# Designing a minibinder for a fructose-specific EIIA component

The target was the PTS system fructose-specific EIIA component from Bacillota.

Target sequence: MAMFTINNMNMNLEGHTQAEILVSLAELATSLNLVVDRDSLVKDYQEREQESTTGFGNGIAIPHAKSNNVKTAAILFGRSTTDIEWQSLDGKPVNTFISLLVPANEGDVHLKLLAQLSRKLVHQDFVEILKRGDTREVLEIINQAIS

Starting binder: MTVEEVERLRRRVKRELRRLGRIIRRMYLSASPEDGEILRNLQYAYIDLLMINSLVDDIFRELLEEARRAEQ

All structures and binding outcomes here were predicted by computation, and none was measured in an experiment.

## The target's F56 and its Q87–G91 loop

The first variant, L50R, replaced a leucine on binder helix 2 that rested against target F56. Introducing it brought a decline in predicted binding relative to the starting design, which remained the template, the best design so far. The variant could not be placed reliably on the target. A charge was probably unwelcome beside that aromatic ring.

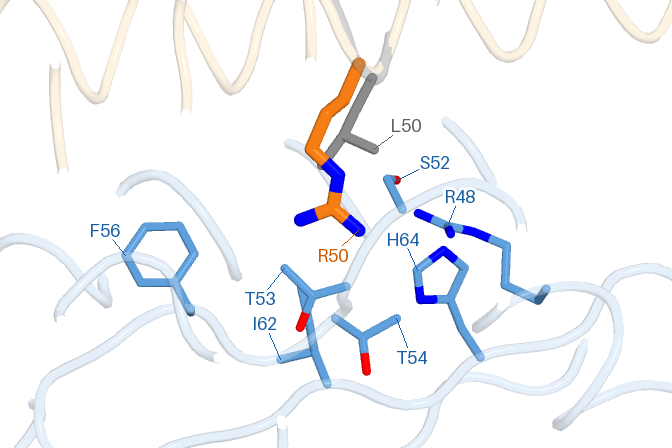
L50R, with the old side chain in gray, the new one in orange, and target residues including F56, I62 and H64 in blue. Dashes in these pictures mark polar contacts in a single prediction; some don't hold up in repeat predictions, and the text doesn't count them.

I24M/R25K changed helix 1, where I24 touched target L89 and R25 lay against target Q87 and G91. With this pair, what we saw was steady modelled binding. M24 kept the L89 contact, while K25 hydrogen-bonded to the Q87 backbone and also reached L89. Both mutations preserved the side chain's general character, which may explain the tolerance.

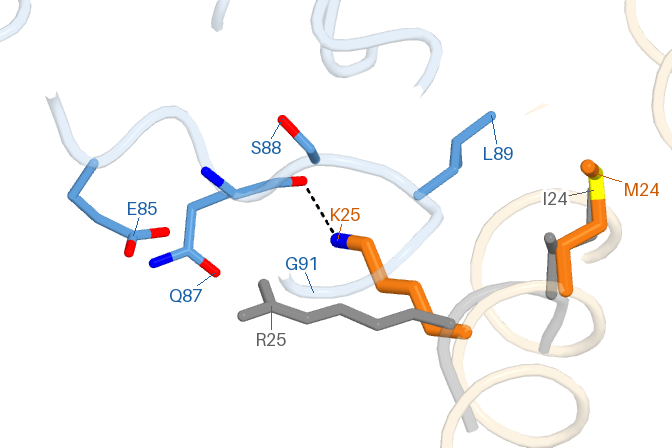
I24M/R25K beside target Q87, S88, L89 and G91.

L50W swapped the leucine against target F56 for a large aromatic residue. Introduced into the binder, it gave a predicted affinity that was essentially conserved. W50 reached target R48, T54, F56, I62, H64 and L114, but binder K14 and R25 lost their packing against target E51 and Q87, respectively. The site seemed to accept hydrophobic bulk, with gains and losses perhaps cancelling.

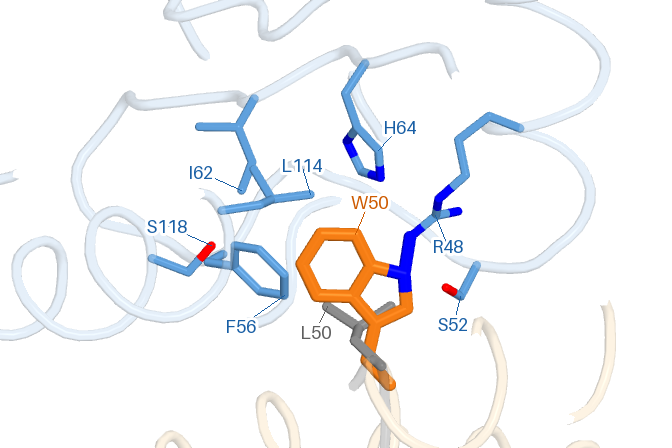
L50W among target R48, F56, I62, H64 and L114.

R25M removed the charge from the binder residue next to target Q87 and G91. What it produced was no real shift in computed binding, so the starting design was still the template. M25 settled against target L89 instead, suggesting that a nonpolar contact could stand in for arginine in this background.

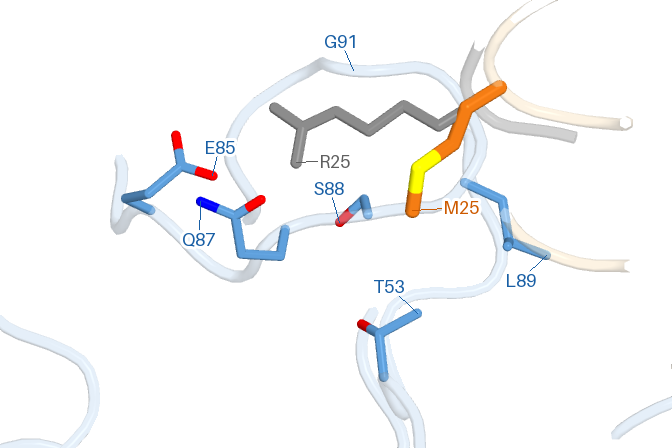
R25M near target Q87, S88, L89 and G91.

## Around target S52, L89 and R119

N53Q lengthened a helix 2 amide that hydrogen-bonded to target E51. When it went in, predicted binding held steady, and the mutation was not kept. Q53 only grazed target R48, E51 and S52. Binder I47 gained contact with target F56, possibly offsetting the loss of binder Q43's hydrogen bond to the F56 backbone and of some helix 1 packing.

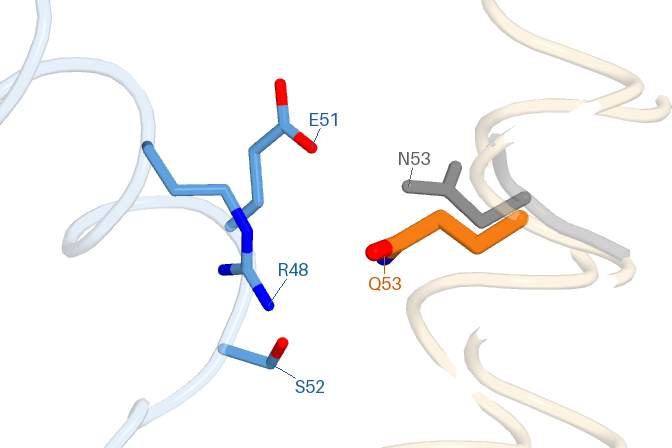
N53Q with target R48, E51 and S52.

Y46Q replaced a binder tyrosine that hydrogen-bonded to target S52 and the T53 backbone while leaning on target F56 and L89. The resulting affinity was predicted to be compromised. No trustworthy bound arrangement emerged, but a flexible polar side chain was plausibly a poor partner for those two hydrophobic residues.

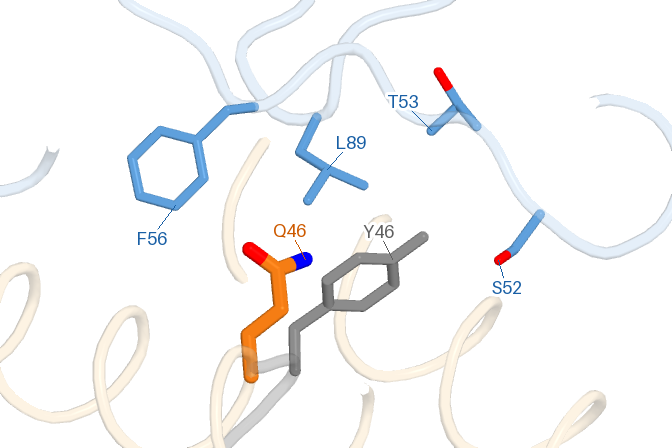
Y46Q with target S52, T53, F56 and L89.

R40K/Y46V exchanged that same tyrosine for valine and altered binder R40, which had no stable target contact. Introducing the pair brought a large improvement in predicted binding, and it became the template.

K40 now touched target V122, and V46 touched target L89. Binder R25, L29 and Q43 gained packing against target L89, D90 and F56, respectively, while some helix 1 contacts disappeared, including I24's packing on L89. A compact hydrophobe at position 46 may have let the helices settle differently, although neither mutation was tested alone.

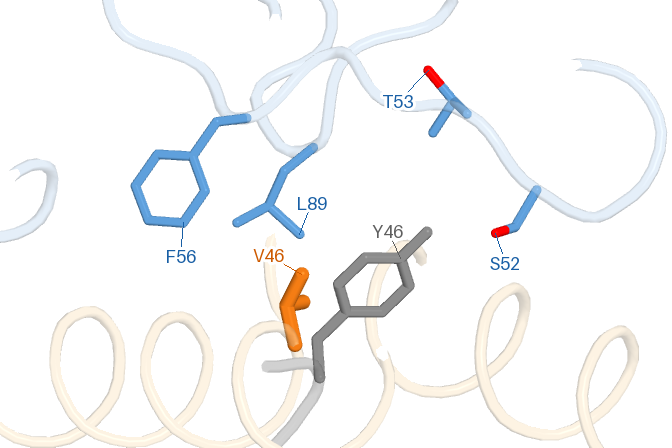
Y46V with target S52, T53, F56 and L89.

Y28F removed the hydroxyl from a helix 1 ring lying against target L89 and D90. With it in place, we saw modelled binding about level with the new template, which was retained. F28 kept the same partners, so the ring apparently did the work.

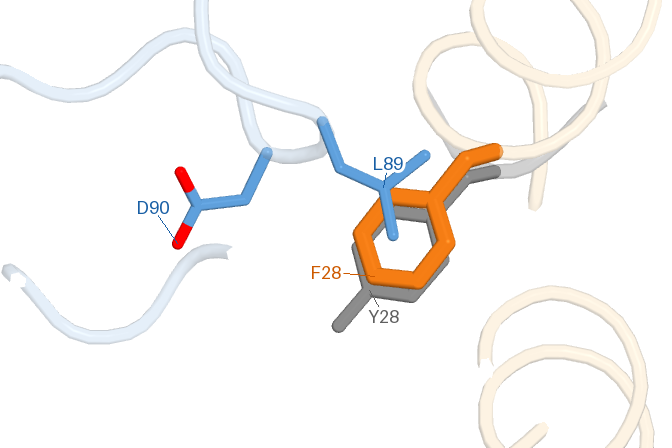
Y28F against target L89 and D90.

D48E extended an acidic helix 2 residue that had no consistent partner on the target. Introduced into the binder, it gave an improved predicted affinity and was carried forward. E48 just reached target R119. The extra methylene probably brought the opposite charges closer, though so light a contact was thin evidence.

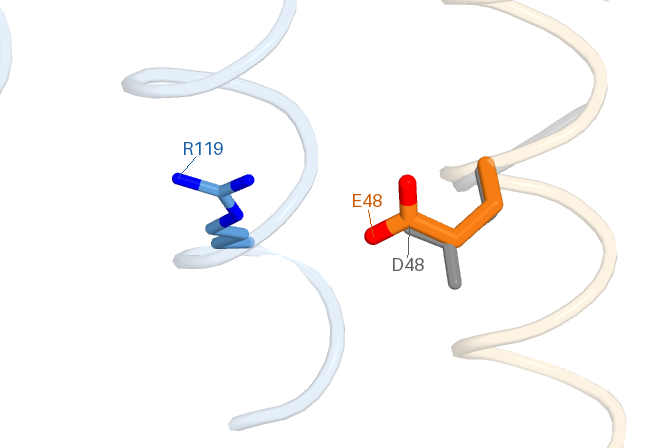
D48E near target R119.

N53Q was then tried on the updated template, where binder N53 only brushed target S52. What it brought was an improvement in computed binding, and it joined the template. Q53 hydrogen-bonded to target R48 and S52. The same mutation had been neutral in the starting design, so the intervening changes had likely positioned the helix where a longer amide could be useful.

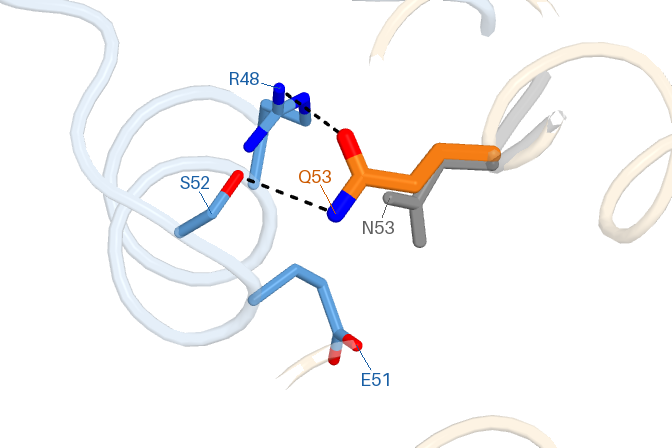
N53Q beside target R48, E51 and S52.

## Helix 1 against target L89 and D90

L29H put a polar ring in place of the binder leucine resting on target D90. When it was introduced, we saw much looser predicted binding. H29 kept the D90 contact and hydrogen-bonded to the backbones of target L89 and G91, while binder R25 lost its packing against target S88. The new bonds may not have repaid the disturbance to that neighbouring arginine.

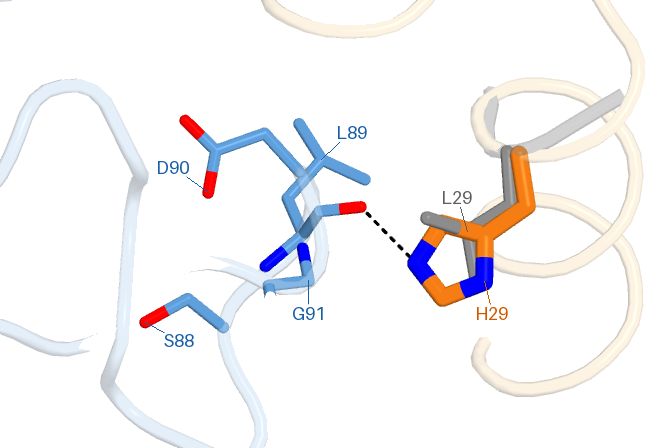
L29H beside target S88, L89, D90 and G91.

L29F offered target D90 a nonpolar ring in place of the same leucine. This gave a modelled affinity that was severely compromised. F29 found no lasting target contact, and binder R25 again lost its packing on target S88, although binder R61 gained a hydrogen bond to the target's A104 backbone. With both rings faring badly, shape seemed to matter more than polarity.

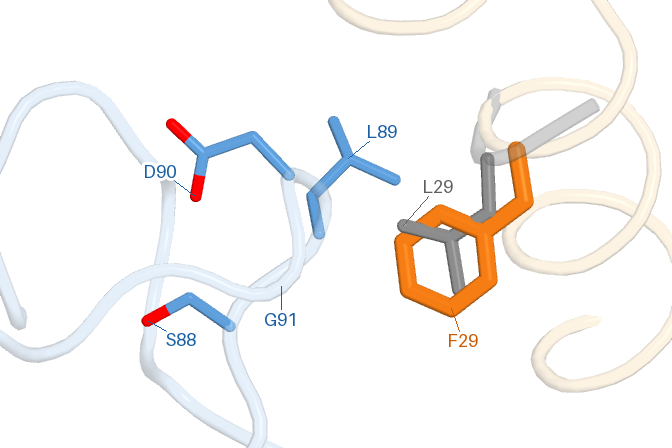
L29F beside target S88, L89, D90 and G91.

I24M, now on its own, changed a binder isoleucine that only skimmed target L89. Introducing it led to a decline in predicted binding. M24 touched L89 just as lightly, and the distant binder R61 lost its packing on target A104. These contacts did not readily explain the decline, or why the mutation had been tolerated earlier alongside R25K.

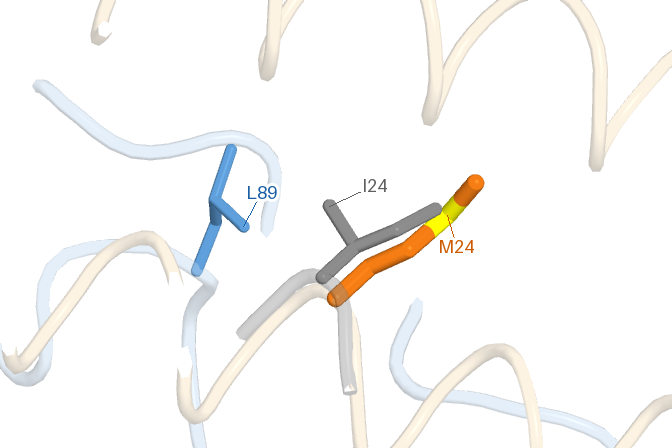
I24M near target L89.

## The polar stretch of helix 2 and binder R25

R61Y replaced a helix 2 arginine lying along target A104 and N105. With tyrosine there, what we saw was looser computed binding. Y61 kept A104 but lost N105, perhaps because a rigid ring followed this loop less well than a long, flexible side chain.

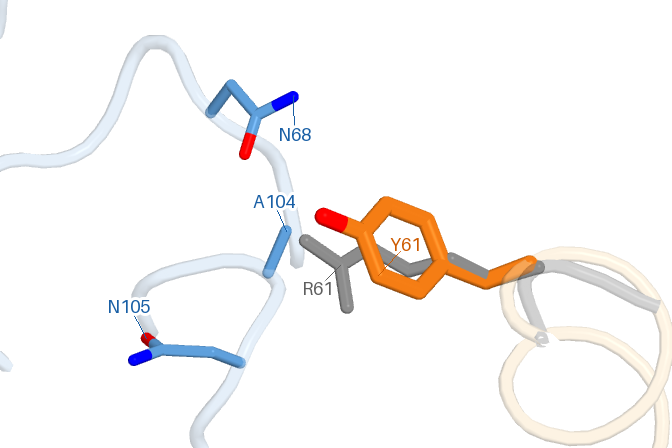
R61Y with target N68, A104 and N105.

R25L/Q53E changed both helices. Binder R25 had hydrogen-bonded to the backbones of target Q87 and S88 and lain along Q87 through L89, while binder Q53 had bonded to target R48 and S52. Together, the mutations gave a predicted affinity that was badly compromised, and the bound position was left uncertain. Neither leucine nor a charged glutamate offers a side-chain hydrogen-bond donor, so either change could have been responsible.

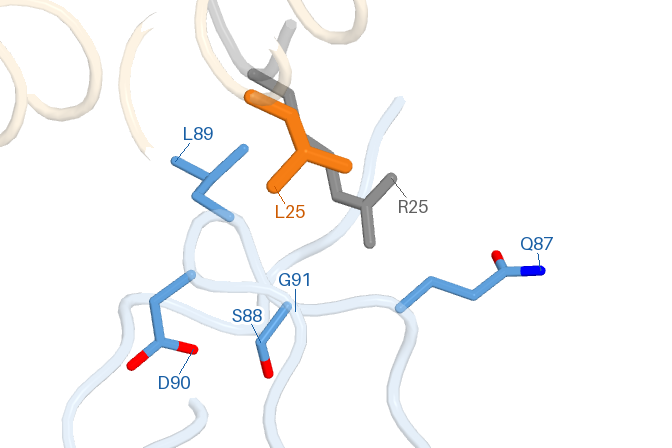
R25L beside the target loop from Q87 to G91.

Q53I/D57A removed the binder amide that bonded to target R48 and S52, along with an aspartate in faint contact with target K66. Introducing them brought a steep decline in predicted binding, with no dependable placement on the target. Losing Q53's hydrogen bonds was a plausible cause, but D57A could also have contributed.

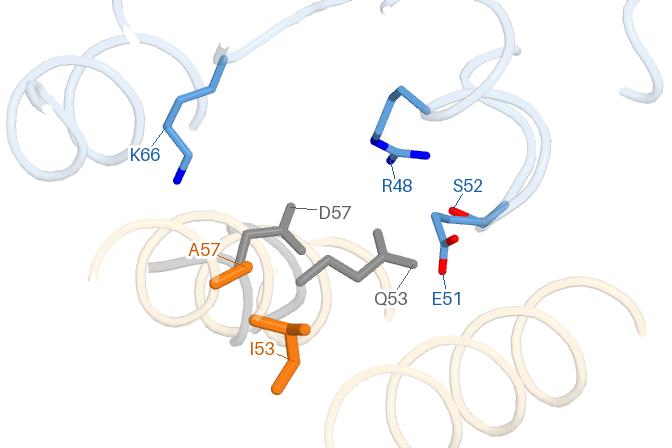
Q53I/D57A laid onto the earlier design's pose, with target R48, E51, S52 and K66.

R25S/D57Y shortened the binder arginine lying along target Q87 through L89 and enlarged the aspartate near target K66. With both in place, we saw far looser modelled binding. S25 hydrogen-bonded to the target's L89 backbone, and Y57 leaned on target R48 and E51. Other gains included a salt bridge from binder R10 to target E51, but binder R18, L29 and K40 lost their packing on target E51, D90 and V122, respectively. The binder seemed to have shifted, and the two mutations' effects could not be separated.

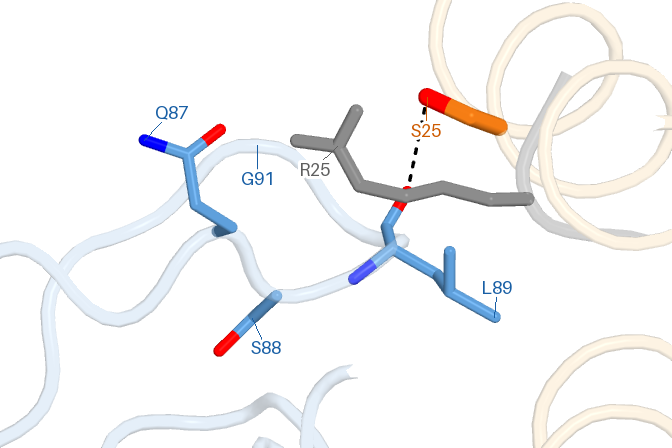
R25S with target Q87, S88, L89 and G91.

## What this target wants from a binder

The best design overall carried R40K/Y46V/D48E/N53Q. It was predicted to bind far better than the starting design, with a confidently modelled interface.

Final binder: MTVEEVERLRRRVKRELRRLGRIIRRMYLSASPEDGEILKNLQYAVIELLMIQSLVDDIFRELLEEARRAEQ

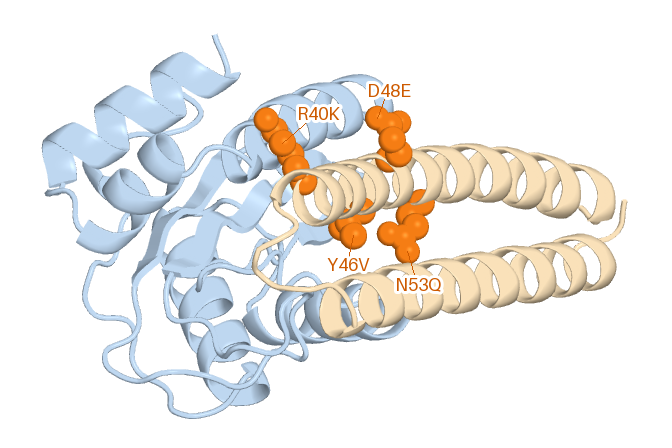
The whole final complex, with the target in pale blue, the binder in pale orange and the side chains that differ from the start as orange spheres.

The predictions favored a largely hydrophobic centre on helix 2. Binder V46 met target L89, binder Q43 and I47 met target F56, and binder M51 covered target L111, L114 and A115, with help from binder L55 at L111. Binder K40 and Y44 rested on target V122. The largest gain paired a small hydrophobe at position 46 with lysine at 40.

Around that centre, they favored polar side chains long enough to reach their partners. In the final complex, binder E48 formed a salt bridge with target R119, and binder Q53 hydrogen-bonded to target R48 and S52. Binder K14 and R18 paired with target E51, binder D58 with target K66, and binder S54 bonded to target K66 and H110, though these four binder positions were never varied.

Along the target's Q87–D90 stretch, the favored binder residues were arginine at 25 to engage the backbone, an aromatic ring at 28 and leucine at 29.

The predictions argued against rings at binder position 29, arginine at 50, glutamine at 46, tyrosine at 61 and, in the final background, methionine at 24. Once R25 and Q53 had their hydrogen bonds, every double mutation that removed either was predicted to bind far worse. Both positions had tolerated change in the starting design, so a neutral result held only for the template on which it was obtained.